# Refining a minibinder against a Bacillales deaminase domain protein

The target is a CMP/dCMP-type deaminase domain-containing protein from Bacillales.

Target sequence: MDHRHWLQQAVQLAIDNVTRGHGGPFGAVVVREGEMIGQGVNESAQLHDPTAHAEIQAIRQACRHLATSTLDGAILYASGEPCPMCLAAAYWANIRAIYVACPKAEAVKIGYPDKLAAFFADLKKVPEARSIPVYTLMVDGYLEPFERWKKR

Starting binder: SRPEQVRLFSKAFTATAAFRRGDEAAYGEIERLYDRADPLTRETIRSFGHYNDRVEAALRRLARR

Here is the predicted structure of the unmutated complex.
Amino acid sequence: MDHRHWLQQAVQLAIDNVTRGHGGPFGAVVVREGEMIGQGVNESAQLHDPTAHAEIQAIRQACRHLATSTLDGAILYASGEPCPMCLAAAYWANIRAIYVACPKAEAVKIGYPDKLAAFFADLKKVPEARSIPVYTLMVDGYLEPFERWKKR
Amino acid sequence: SRPEQVRLFSKAFTATAAFRRGDEAAYGEIERLYDRADPLTRETIRSFGHYNDRVEAALRRLARR
């Protein structure tokens, strides 16, 4: 099965999602050994869930059905370039490769906003100086969850 | 088994795409796959209708049986 076939399926999911008014112009399929094992579209608004991106939805569907948290050997086909959240999700799922139909630069050219530009700039700052500041307060027992996990 | 259920909804995904394009015979294939699917897999198959009115109508009809 060629990669263009699956990318076209992801693009069609994105088109249908926008046409029906369900959400953003994003679709994804997860394929392993030539079979679609998961698919998704952007449903952030519909589900009131800012993490409900097409890639997240597709990975969750595959993992749910296979009763596992890793998808060894699977390939993710995304209609648009994955954001950092979705890329990290693919790493956690042990996705073998990601194919993208529309690079972020192309979407920006046609007017789709680049909502995460500030995010990458923030990662260069010390945690407390970011737009979402991160503070560390090492409360009593902060290592105990890890000590208990290690003793399992 | 979970891999068998994944094969069922994978085939159903292909069949709903064919049905969407006008292949009426694909409806029988969707029906057979749906009838063999467990509740979780049926939920996934039904979700294929969220993207197309014709497919949604067919899947709603199957769900009501």

All structures and effects on binding described here are computed predictions, not measurements.

## Round 1: R20→L

R20→L, in the binder's first helix, is predicted to be deleterious. The arginine forms a salt bridge with target D16 and rests against Q12, whereas the leucine variant cannot be placed reliably on the target. Losing the charge pair is a likely cause.

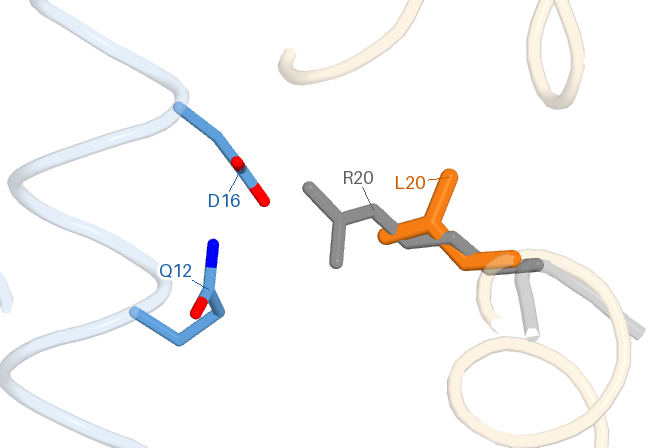
R20→L near target Q12 and D16, with the old side chain in gray, the new one in orange and target residues in blue. Here and below, any dashes link polar atoms that lie close in one sampled model; the text follows the consensus of the predictions, so the two can differ.

## Round 2: F9→L

Also in helix 1, F9→L is predicted to be deleterious. The parent's phenylalanine lies against target M36, I37 and H65, but with leucine the binding mode becomes uncertain. Leucine is still hydrophobic, so the ring's size or flat shape probably matters.

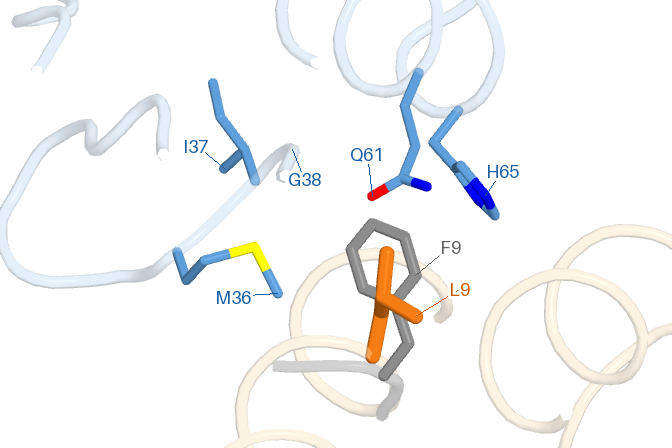
F9→L beside target M36, I37, Q61 and H65.

## Round 3: F13→M

One helical turn along, the prediction for F13→M is deleterious. F13 covers target L13, M36 and Q39, and the methionine variant finds no dependable arrangement. A slender, flexible chain may fill this patch less well than a rigid ring.

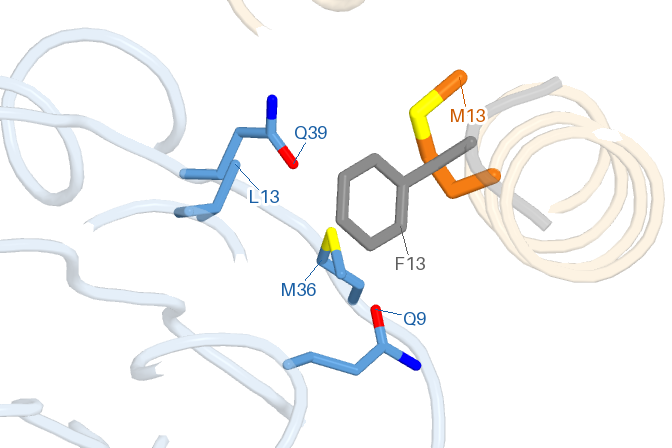
F13→M with target Q9, L13, M36 and Q39.

## Round 4: F13→W/D53→L

Together, F13→W/D53→L are predicted to be neutral, so the parent stays. Tryptophan keeps the phenylalanine's contacts and adds packing and a hydrogen bond with target Q9. In helix 4, leucine replaces the aspartate's salt bridge to target R20 with simple packing. A larger ring seems to fit at position 13, although the substitutions could be offsetting each other.

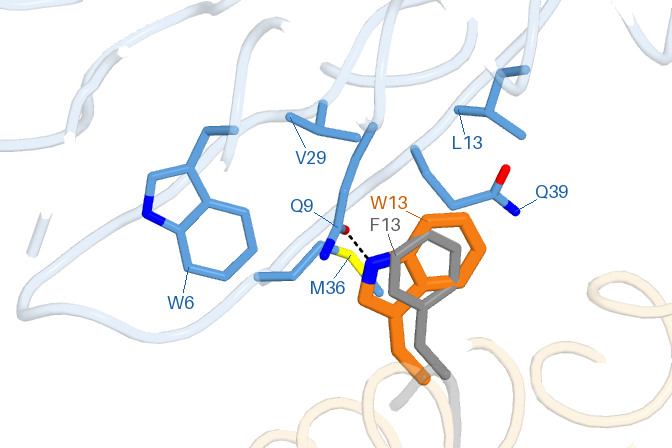
F13→W among target W6, Q9, L13, M36 and Q39.

## Round 5: E43→L

A deleterious effect is predicted for E43→L in the binder's third helix. The glutamate pairs with target R64, and leucine leaves the complex poorly defined. The lost salt bridge may contribute, but so might placing a hydrophobic group at a polar site.

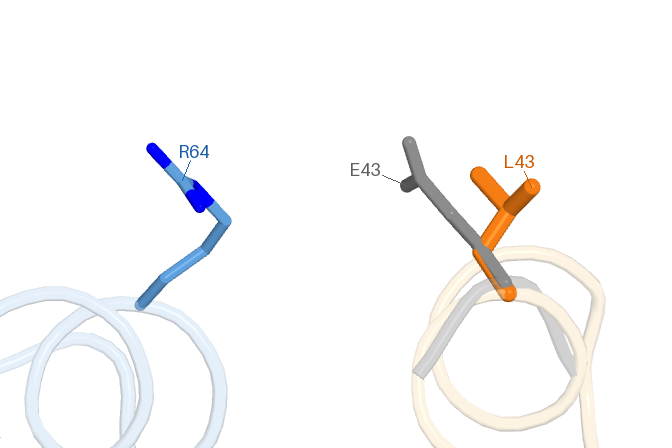
E43→L opposite target R64.

## Round 6: T44→N

T44→N, in helix 3, is predicted to be strongly beneficial and gives a new parent. Like threonine, asparagine packs against target Q61 and hydrogen-bonds to H65, so its own contacts do not explain the gain.

The longer amide may let helix 1 settle differently: binder F9 now reaches target Q61, S10 meets E35, and F13 gains W6 while losing Q39. The bridge from binder E43 to target R64 disappears, so it is evidently dispensable in this design.

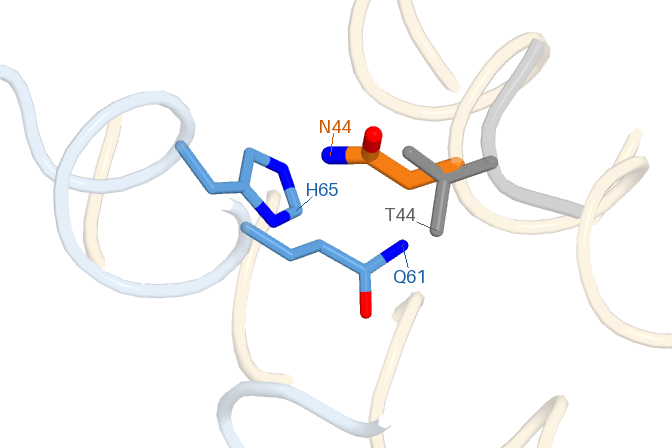
T44→N next to target Q61 and H65.

## Round 7: D53→K

The charge reversal D53→K in helix 4 is predicted to be beneficial and is carried forward. Lysine gives up the salt bridge to target R20 and packs against that arginine instead. Elsewhere, binder S10 gains packing on target M36 and F13 on L13 and Q39, while binder R20 leaves Q12. Charge pairing alone would suggest the opposite result, so the benefit may come from the closer fit of helix 1.

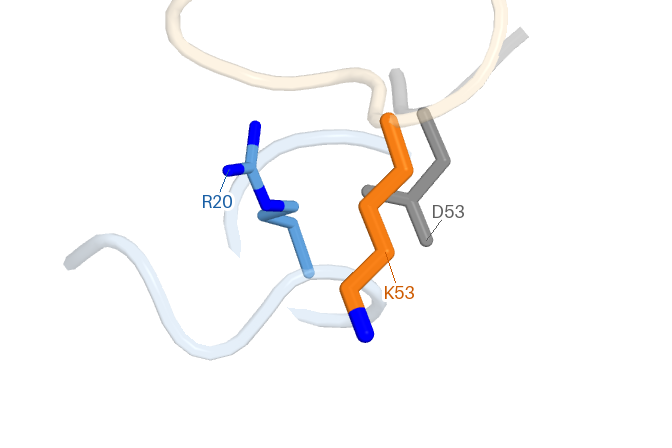
D53→K alongside target R20.

## Round 8: E56→K

For E56→K, a turn further along helix 4, the predicted effect is deleterious. A salt bridge with target R20 gives way to two positive charges close together. Binder G49 also loses its backbone hydrogen bond to that arginine, and F13 slips off target L13. Repulsion is the likely reason, showing that neighboring positions can want different charges.

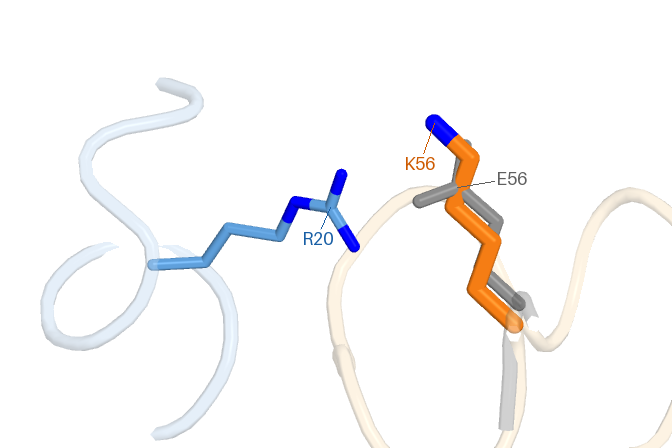
E56→K facing target R20.

## Round 9: Y51→N

Y51→N, in the loop between helices 3 and 4, is predicted to be deleterious. Tyrosine spans target L13, D16, N17, Q39 and V41 and hydrogen-bonds to Q39. Asparagine reaches only D16 and N17, and binder S10 and F13 lose packing too. Its new hydrogen bond to N17 apparently cannot replace the ring's broad coverage.

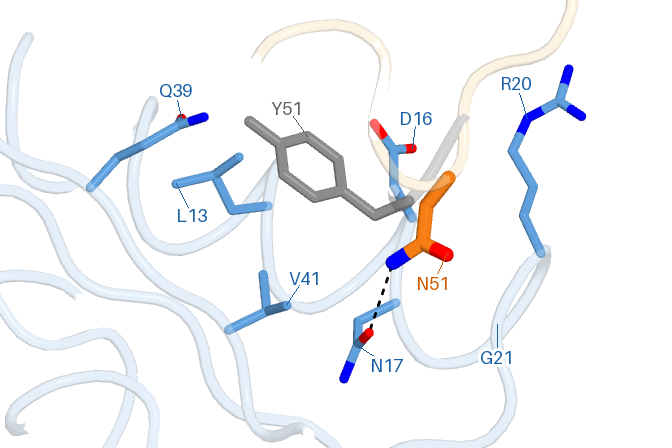
Y51→N with target L13, D16, N17, Q39 and V41.

## Round 10: S10→G/N52→G

The pair S10→G/N52→G is predicted to be strongly deleterious. In helix 1, serine packs against target E35 and M36 and hydrogen-bonds to the E35 side chain and M36 backbone, whereas glycine only grazes them. Loop position 52 hardly contacts the target in either form. The lost serine is the more obvious suspect, but either glycine could also loosen the binder's fold.

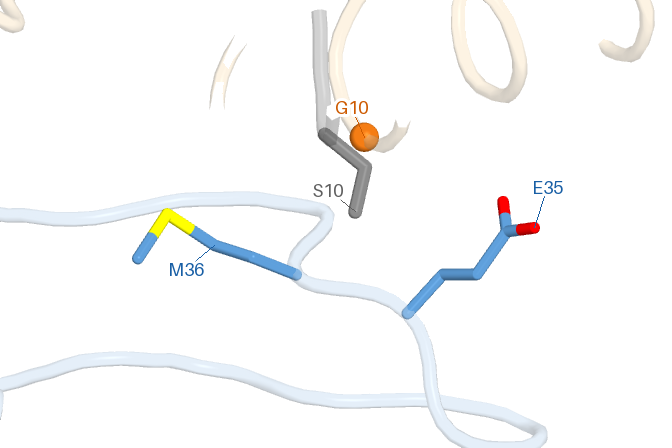
S10→G beside target E35 and M36.

## Round 11: F9→K

Back in helix 1, F9→K is predicted to be strongly deleterious. The ring sits among target M36, I37, Q61 and H65, and with lysine no credible complex emerges. As with leucine, the aromatic surface is lost, and burying a charge here probably adds a further cost.

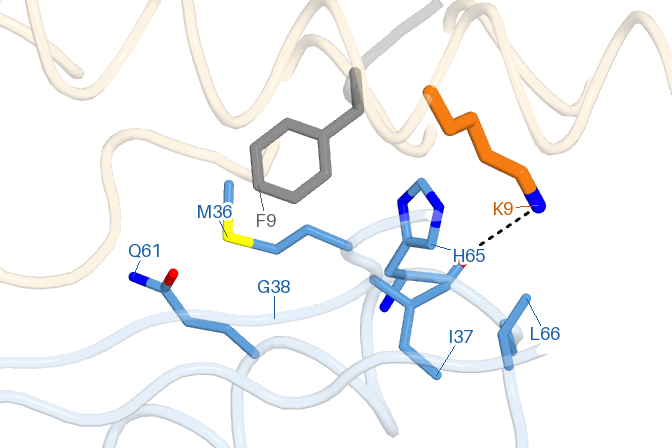
F9→K among target M36, I37, Q61 and H65.

## Round 12: R20→D/N52→H

A strongly deleterious effect is predicted for R20→D/N52→H. Aspartate loses the helix 1 salt bridge to target D16 and makes no lasting contact, while loop residue 52 remains marginal. Binder S10 also loses some of its hold on target E35 and M36. The pair cannot be separated, but the result agrees with round 1 in suggesting that binder position 20 needs a positive charge.

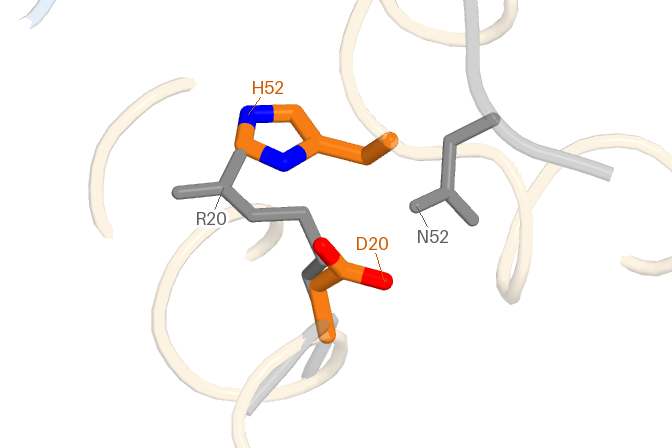
R20→D/N52→H, with the old binder laid onto the new pose and no target residue near enough to draw.

## Round 13: L40→P

In helix 3, L40→P is predicted to be deleterious. Leucine leans on target H65, while proline has no persistent partner. Proline also lacks a backbone NH and may distort the helix that carries N44.

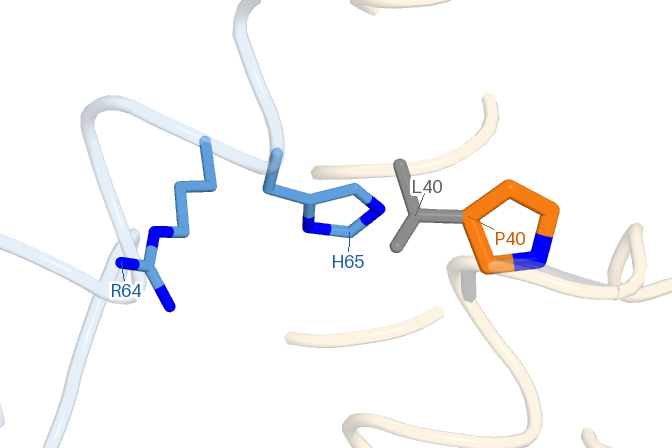
L40→P near target R64 and H65.

## Round 14: R2→E/Q5→N

Near the binder's N-terminus, R2→E/Q5→N is predicted to be beneficial, and this variant becomes the parent. The loop arginine had packed against target H65 and L66 and hydrogen-bonded to the H65 backbone. Glutamate instead forms a salt bridge with target R32 and lies against E35 and I37, while binder P3 takes over contact with L66. Position 5, in helix 1, only brushes H65 before and after. The new charge pair is a plausible explanation, though neither substitution is tested alone.

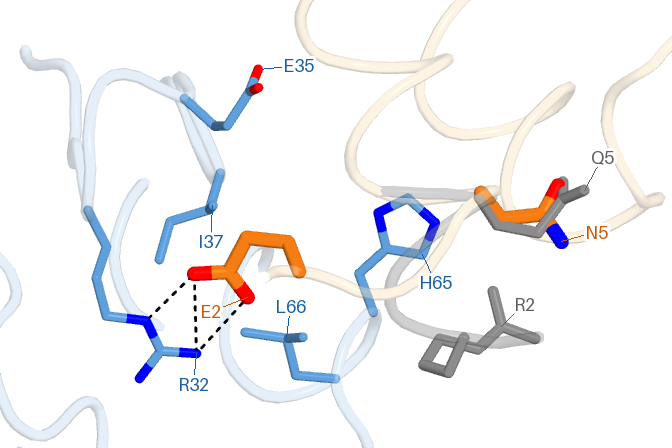
R2→E/Q5→N with target R32, E35, I37, H65 and L66, the old binder laid onto the new pose.

## Round 15: V6→I

The conservative substitution V6→I in helix 1 is predicted to be deleterious. Valine nestles among target I37, H65 and L66, but isoleucine keeps only H65 and L66. Binder E2 also loses its contacts with R32, E35 and I37, suggesting that the extra carbon displaces the N-terminus.

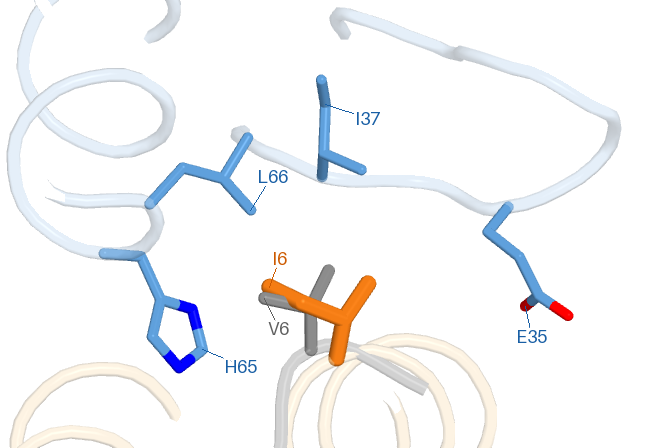
V6→I among target E35, I37, H65 and L66.

## Round 16: T14→I/K53→E

Combining T14→I/K53→E is predicted to be deleterious. In helix 1, isoleucine reaches target M1 and W6, where threonine had no stable contact. In helix 4, glutamate largely loses the lysine's packing on target R20 and forms no salt bridge. Binder N44 also loses packing on target Q61, and Y51 on N17. Either substitution could be responsible, though round 7 likewise favors lysine over an acid at position 53.

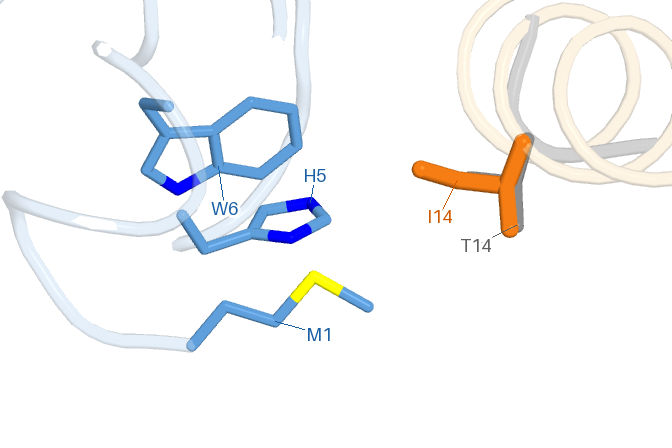
T14→I near target M1, H5 and W6.

## Round 17: Y51→K

Y51→K is predicted to be strongly deleterious. The loop tyrosine bridges target L13, D16, N17, Q39 and V41, and with lysine the binder's placement becomes unreliable. Although D16 offers an opposite charge, both this result and round 9 suggest that the site needs a broad ring.

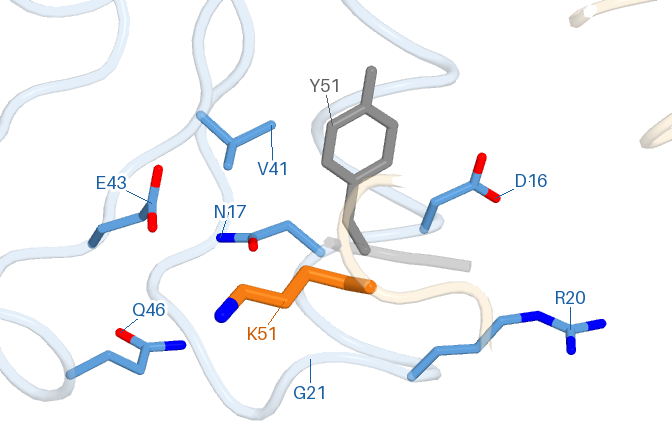
Y51→K with target D16, N17, R20 and V41.

## The resulting design

The best design comes from round 14 and carries R2→E/Q5→N/T44→N/D53→K. Its interface is confidently modelled, and it is predicted to bind far better than the starting binder.

Final binder: SEPENVRLFSKAFTATAAFRRGDEAAYGEIERLYDRADPLTRENIRSFGHYNKRVEAALRRLARR

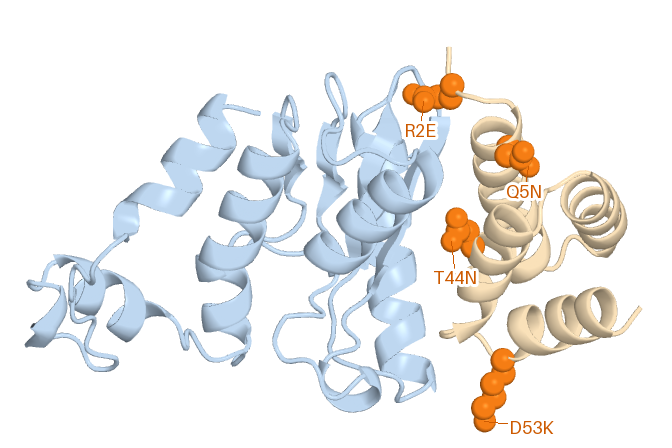
The final complex, with the target in pale blue, the binder in pale orange and side chains that differ from the start as orange spheres.

## What this target wants from a binder

The predictions favor an aromatic core: binder F9 against target M36, I37, Q61 and H65, F13 over L13 and M36, and Y51 across L13, Q39 and V41. Tryptophan may also fit at position 13. Beside this core, they favor compact side chains, with valine at 6 and probably a hydrogen-bonding serine at 10.

Along binder helix 3, L40 and N44 engage target H65, and asparagine at 44 gives the largest predicted gain. Untested T41 and S47 add hydrogen bonds to target H65 and to Q39 and Q61, respectively.

The favored charges are specific to each position: binder R20 for target D16, E56 for target R20, and probably E2 for target R32. At binder position 53, lysine packing is preferred to an aspartate salt bridge.

The predictions argue against non-aromatic replacements at binder positions 9, 13 and 51, extra bulk at 6, proline at 40, leucine at 43, loss of the positive charge at 20, lysine at 56, and paired glycines at 10 and 52.